Designing a minibinder against Hcp

The target was Hcp, the type VI secretion system tube protein from Burkholderiales.

Target sequence: MAVDIHIKIDTIPGQSEHKGFEGQIQVENFSWAMNQVTNFGSATGGGAGKVNLGDLTFTHYVDKATPKLMIACCTGAHLKDAVLTCRKAGGESGVDFFKITLTDVIVSSVSPAGSNGGDTPIEAISLAFAEYKVEFQEQDNKGAKKGGPVIAGFNVQKNAKTA

Starting binder sequence: DEYERIINLVVDRAEADVQKQYLRRGLRIVVRNFKQGFKWDKNTARWIAKRVLYNAPDSPEIKGFFARLLKEQGFDFEKVYEEVKNE

Here is the predicted structure of the unmutated complex.
Amino acid sequence: MAVDIHIKIDTIPGQSEHKGFEGQIQVENFSWAMNQVTNFGSATGGGAGKVNLGDLTFTHYVDKATPKLMIACCTGAHLKDAVLTCRKAGGESGVDFFKITLTDVIVSSVSPAGSNGGDTPIEAISLAFAEYKVEFQEQDNKGAKKGGPVIAGFNVQKNAKTA
Amino acid sequence: DEYERIINLVVDRAEADVQKQYLRRGLRIVVRNFKQGFKWDKNTARWIAKRVLYNAPDSPEIKGFFARLLKEQGFDFEKVYEEVKNE
Repeated sequence: MAVDIHIKIDTIPGQSEHKGFEGQIQVENFSWAMNQVTNFGSATGGGAGKVNLGDLTFTHYVDKATPKLMIACCTGAHLKDAVLTCRKAGGESGVDFFKITLTDVIVSSVSPAGSNGGDTPIEAISLAFAEYKVEFQEQDNKGAKKGGPVIAGFNVQKNAKTA
Repeated sequence: DEYERIINLVVDRAEADVQKQYLRRGLRIVVRNFKQGFKWDKNTARWIAKRVLYNAPDSPEIKGFFARLLKEQGFDFEKVYEEVKNE
């Protein structure tokens, strides 16, 4: 089943008309990485427990959000939150099976690209954040929700769990 | 200069490199915008107060510095600080 991905960014509307995502930014792809730094055999010896946490990156076709994303990046706007939602078929209206919530967000980069004679320009966006929360919703063999969501959150500024 | 010195004082309070990177990027933006005459919104004022609360709650120097900047931007640092502290 195809996954439908949207992101809602505080004060920056997109132009999606998908039911339940009206006015959000339709995401073409996203990526996000975190890893634990390990310093086995290092002369300093101290690095265990540090998390290397990348910005969340996504691409979208240039839309009405683009000018505001560009201004937010240039001005360094501090946005309250951003919520990325992944939906797939399930029940009557689809299930939001994966959700990432970012808090205290900065648009750290905006990279539009286009080609003469090509498709609508696509742009890559990077978001820095002070806190994240992820939610996963399990589905049964008919695609309906199975149980409550599995939730975990982390505050990057405090290096501490929040959920 | 004085802005960069204060930024370094705040960043040096953080323990992890990811915390330091986030702080430095955010504080440099805030300071750059202040120096250029850009007006901060409430989210920016709250963001600053959170960073002071989380990293330097015991520093009169850092608090005093940002209290002066917030005042010039039309915010009451103590009010904003207490609001974020009680959340």

All structures here were computed, and all binding outcomes were predicted from them rather than measured.

Trial 1. The binder swaps D17N in helix 2 and W47Q and R51A in helix 3 together lowered predicted affinity sharply. In the starting design, D17 formed a salt bridge with target K50, W47 lay against target H78 and D104, and R51 paired with target D104 while hydrogen bonding to target Q157. The variant could not be placed reliably on Hcp, and no single swap could be blamed. The starting design remained the current lead.

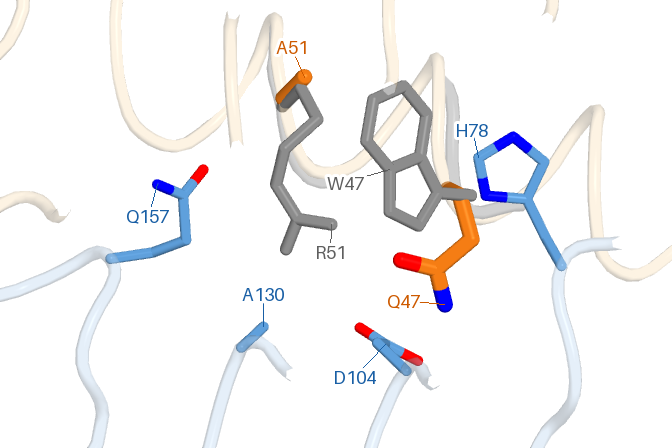
Binder swaps W47Q and R51A, overlaid on the earlier pose near target H78, D104 and Q157, with old side chains gray, new ones orange and target residues blue. These views use one predicted model apiece and draw its polar contacts as dashes; a bond that most other predictions lack is treated as absent in the text.

Trial 2. With F38M, in a binder loop, predicted affinity increased. The phenylalanine had made no lasting contact with Hcp, whereas methionine rested against target T75, perhaps because a flexible chain reached it more easily than a rigid ring. This variant became the current lead.

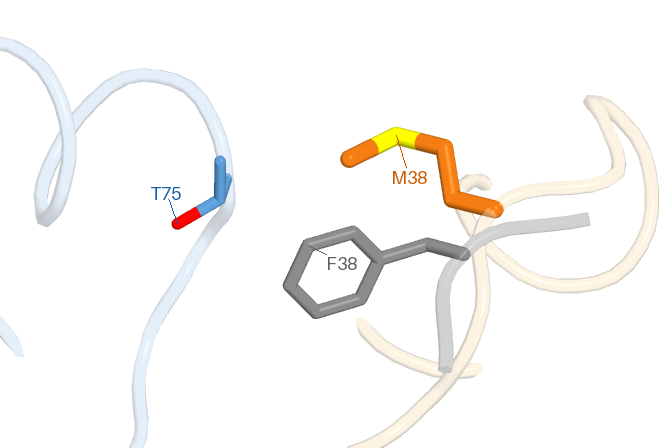
Binder swap F38M beside target T75.

Trial 3. The loop swap D41N made a poorer predicted binder and was dropped. Binder D41 had no consistent partner on the target, and the variant's position was uncertain, so the contacts did not explain the cost of removing this charge.

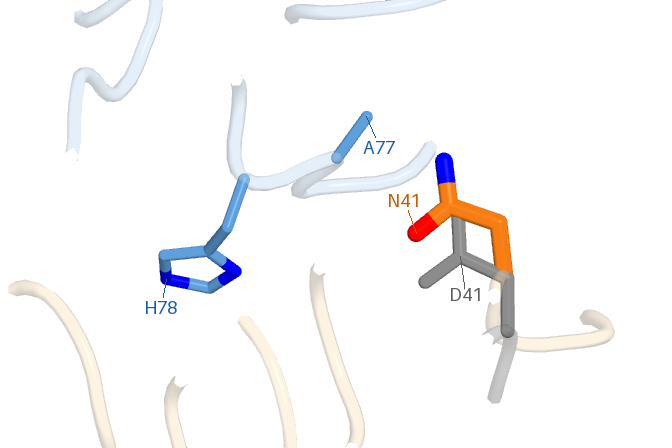
Binder swap D41N near target A77 and H78.

Trial 4. For K50G, in the binder's helix 3, the predicted effect was strongly negative. The lysine had formed a salt bridge with target D104, and without it no dependable complex emerged. Glycine removed the complementary charge and may also have loosened the helix.

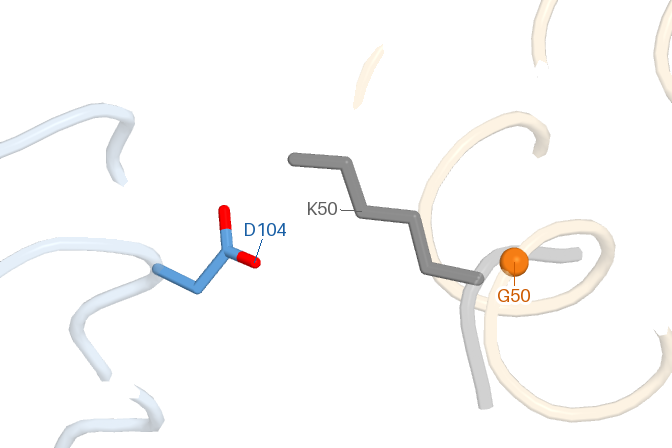
Binder swap K50G beside target D104.

Trial 5. After W47F in helix 3, predicted affinity fell. The binder's tryptophan had hydrogen bonded to target H78 and pressed against both H78 and D104. Phenylalanine, smaller and lacking the ring NH, kept only the packing with H78. Binder T44 also lost its contact with that histidine, and new contacts from binder N43 to target H78 and binder Y54 to target Q157 apparently did not compensate.

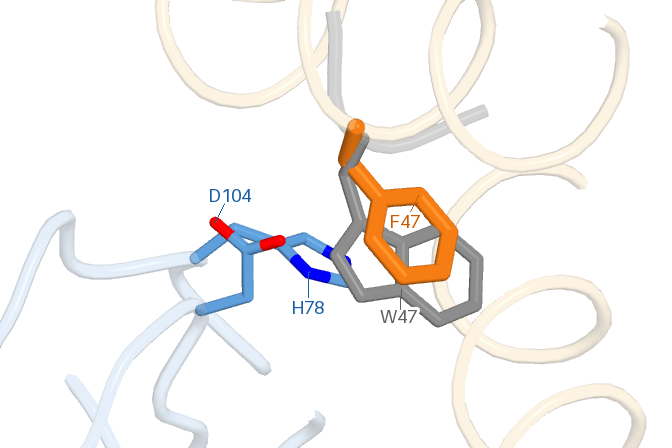
Binder swap W47F with target H78 and D104.

Trial 6. Combining V18L, Q19G and Y22R in helix 2 gave a much poorer predicted binder. Binder V18 had nestled against target L53 and V156, and binder Q19 had hydrogen bonded to the V156 backbone. Binder Y22 had covered target A128, F129, A130 and Q157 and bonded to the D104 backbone. The variant had no trustworthy placement. Putting a charge on that largely nonpolar patch may have hurt, but the swaps were not tested separately.

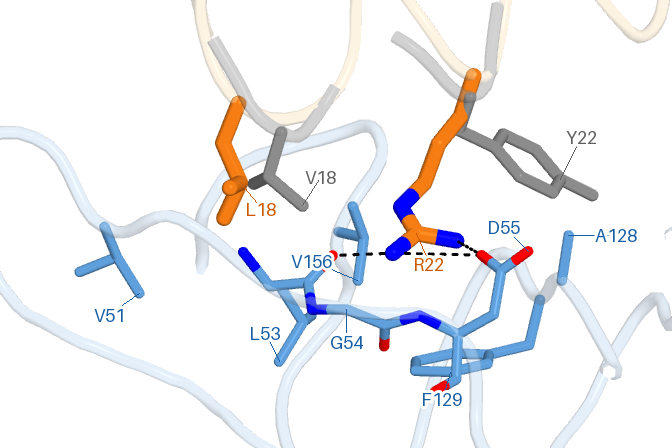
Binder swaps Y22R and V18L among target L53, A128, F129 and V156.

Trial 7. The loop swap A16Y left predicted affinity essentially unchanged. The binder's alanine had only grazed target K50, while tyrosine leaned on target K50 and N159 and hydrogen bonded to N159. The added contact brought no evident benefit, and the current lead kept A16.

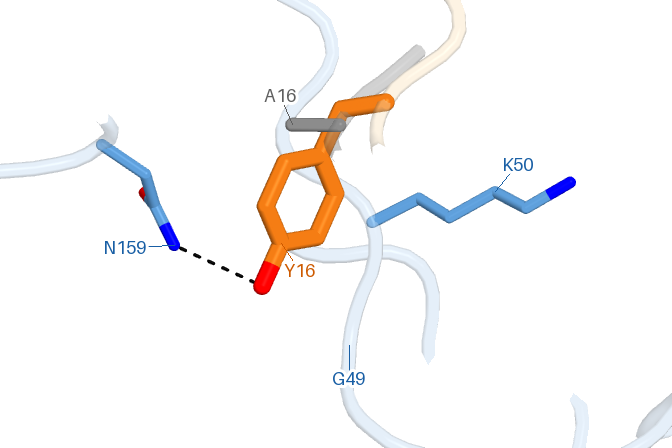
Binder swap A16Y near target G49, K50 and N159.

Trial 8. With R51S in helix 3, predicted affinity rose substantially. Serine kept the hydrogen bond to target Q157 but gave up arginine's packing there and its salt bridge with target D104. Binder Q19 shifted from target V156 to N159, binder Y22 lost its bond to the target D104 backbone but reached V156, and binder N43 met target H78. Removing a bulky side chain may have let the helices settle more favorably. This design became the current lead.

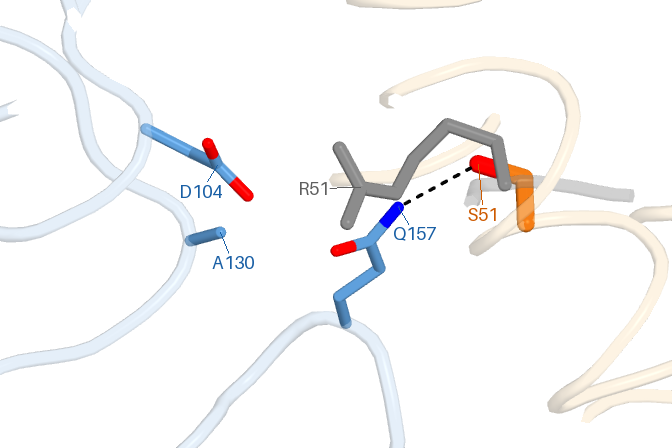
Binder swap R51S with target D104, A130 and Q157.

Trial 9. Reversing the earlier loop swap with M38F had a neutral predicted effect. The contact with target T75 disappeared, suggesting that it mattered less once the binder carried S51. The current lead retained M38.

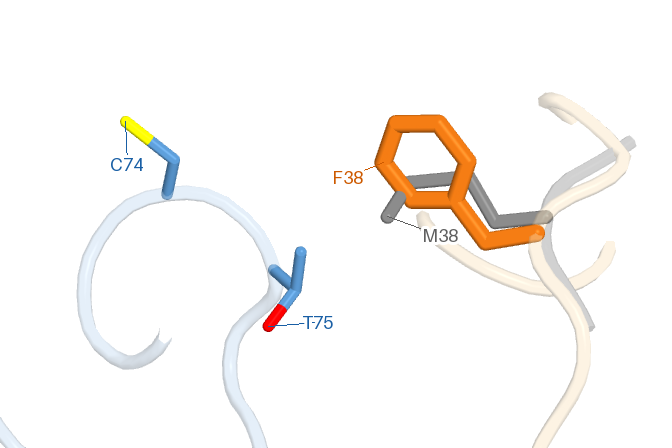
Binder swap M38F near target C74 and T75.

Trial 10. When W47Q was tried alone in helix 3, predicted affinity decreased steeply. Binder W47 had lain across target H78 and D104, with its backbone hydrogen bonded to target Q157, and the variant found no reliable binding position. Together with W47F, this suggested that the site needed tryptophan's broad ring, which a polar amide could not replace.

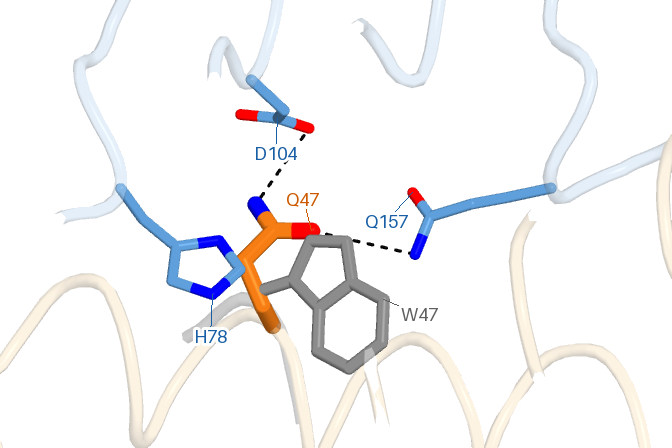
Binder swap W47Q with target H78, D104 and Q157.

Trial 11. The helix 2 swap R25T had a large negative predicted effect. Binder R25 had formed a salt bridge with target D55, whereas the short, neutral threonine made no persistent contact. Binder V18 also lost touch with target V156, although binder Q19 gained contact with target K158. Arginine's reach and charge probably both mattered.

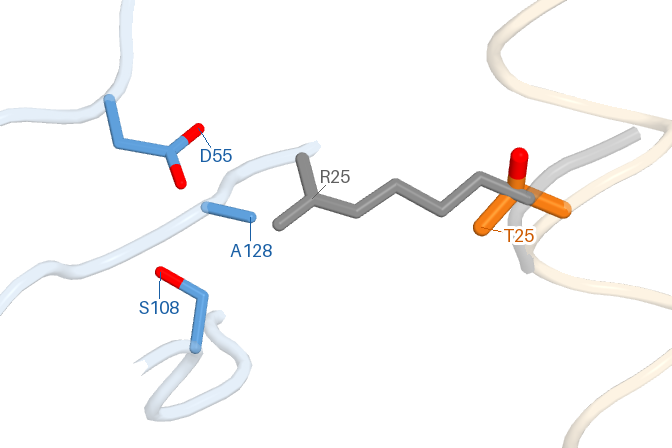
Binder swap R25T near target D55, S108 and A128.

Trial 12. Together, D17E in helix 2, D41N in the loop and N55L in helix 3 made a better predicted binder. Binder E17 still lay against target K50 but lacked aspartate's salt bridge. Binder N41 hydrogen bonded to the backbone of target H78, which D41 had only brushed, and binder position 55 stayed in marginal contact with target Q157. The new bond may have helped, but D41N alone had been unfavorable in an earlier design, so credit could not be assigned. All three swaps entered the current lead.

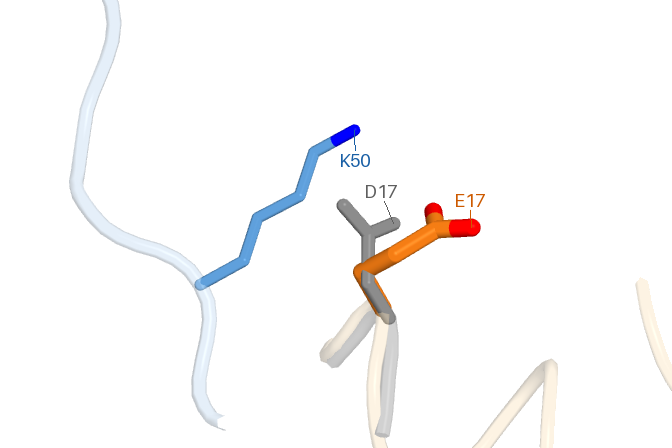
Binder swap D17E beside target K50.

Trial 13. Following S51N in helix 3, predicted affinity fell sharply. Asparagine touched target Q157 without keeping serine's hydrogen bond. Binder W47 lost its contacts with target D104 and Q157, while binder V18 and Q19 picked up target N159 and K158, respectively. As with arginine, a side chain larger than serine seemed to fit this spot less well.

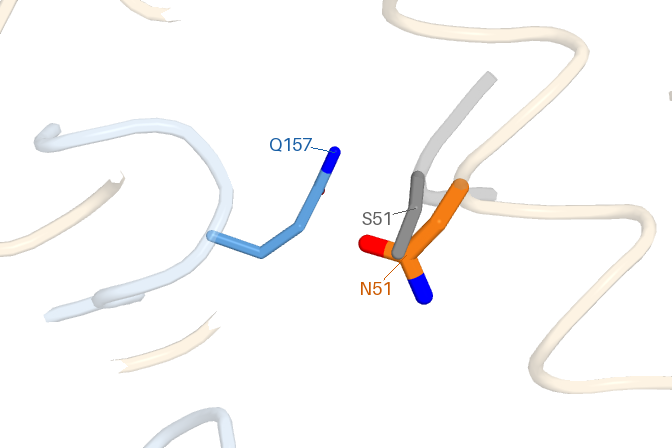
Binder swap S51N beside target Q157.

Trial 14. With M38T in the binder loop, predicted affinity held steady. Threonine sat against target T75 just as methionine had, so a long side chain was apparently unnecessary for this contact. The swap was not carried forward.

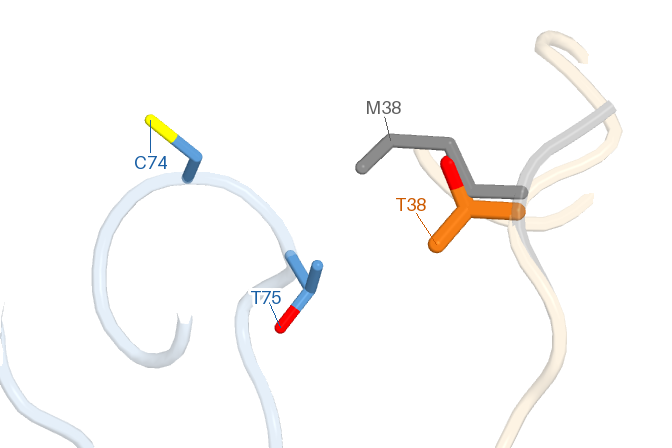
Binder swap M38T near target C74 and T75.

Trial 15. The helix 2 swap N33S produced a comparable predicted binder. The shorter serine lost asparagine's hydrogen bond to the backbone of target T75 and scarcely reached that residue. Binder I29 gained packing against target I106, which may have offset the loss. The current lead kept N33.

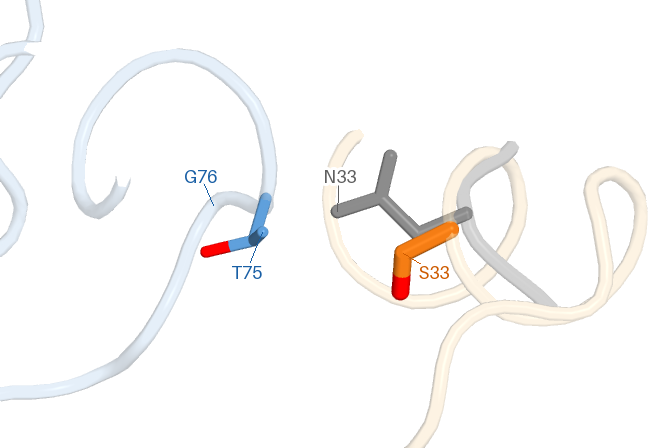
Binder swap N33S near target T75 and G76.

Trial 16. For E17Y in helix 2, the predicted effect was negligible. Both side chains lay against target K50, suggesting that a negative charge was dispensable here despite the nearby lysine. Binder E17 stayed.

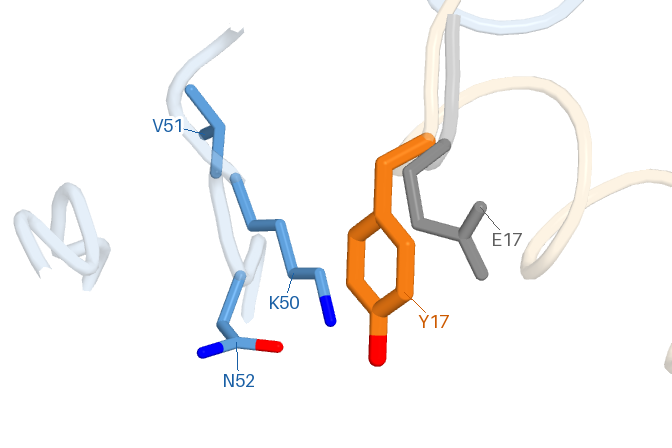
Binder swap E17Y with target K50, V51 and N52.

Trial 17. When L23Y and I29L in helix 2 were combined with N41D in the loop, predicted affinity decreased greatly. Both helix positions had made only glancing contacts before. Now binder Y23 rested on target Q157 and bonded to its backbone, and binder L29 fitted against target G76 and I106. However, D41 lost the bond to the target H78 backbone, possibly because aspartate lacks asparagine's amide donor. Binder T44 also lost its hydrogen bond to target H78, and binder Y22 and W47 parted from target F129 and D104, respectively. These losses seemed to outweigh the gains, though no swap was isolated.

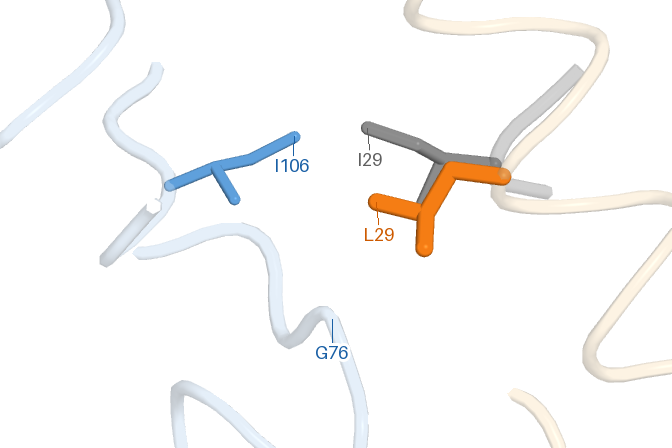
Binder swap I29L near target G76 and I106.

Trial 18. The swaps A16I in a loop, Y22V in helix 2 and T44V in helix 3 yielded a far poorer predicted binder. Binder A16 had only skimmed target N159, but binder Y22 had spanned target F129, A130, V156 and Q157, and binder T44 had hydrogen bonded to target H78. The modeled complex was too uncertain to show new contacts. Losing the tyrosine ring or the threonine hydroxyl were plausible causes that this trial could not separate.

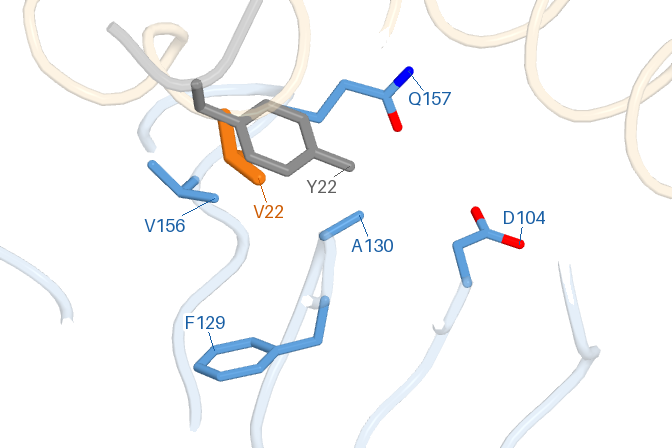
Binder swap Y22V, overlaid on the earlier pose near target F129, A130, V156 and Q157.

The best design came from trial 12 and carried D17E, F38M, D41N, R51S and N55L. It was a far better predicted binder than the starting design, and its interface was modeled with confidence.

Final binder sequence: DEYERIINLVVDRAEAEVQKQYLRRGLRIVVRNFKQGMKWNKNTARWIAKSVLYLAPDSPEIKGFFARLLKEQGFDFEKVYEEVKNE

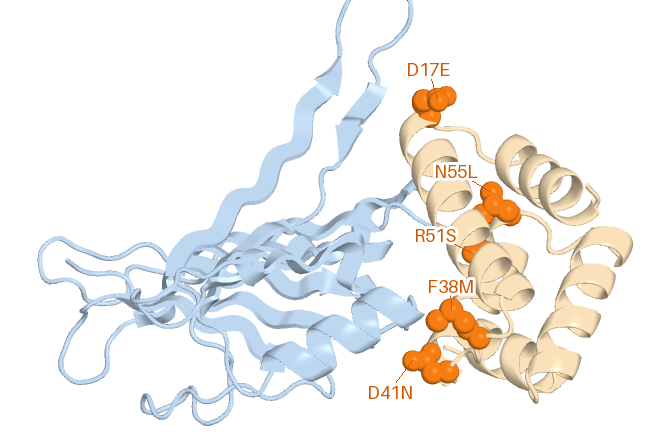
The final complex, with Hcp pale blue, the binder pale orange and side chains that differ from the start as orange spheres.

Against Hcp, the predictions favored long, positively charged side chains at binder R25 and K50, facing target D55 and D104. They also favored tryptophan at binder position 47, against target H78 and D104, and a small hydrogen bonding serine at 51, beside target Q157. Binder V18, Q19 and the aromatic Y22 covered the target surface around V156 and Q157, while polar binder residues N41, N43 and T44 bonded to target H78, although support for these came only from modeled contacts and combined swaps. Binder positions 16, 17, 33 and, in later designs, 38 tolerated the single swaps tried. The predictions argued against removing the salt bridges at binder positions 25 and 50, shrinking W47, enlarging S51, or adding contacts at the expense of those around target H78, D104 and Q157.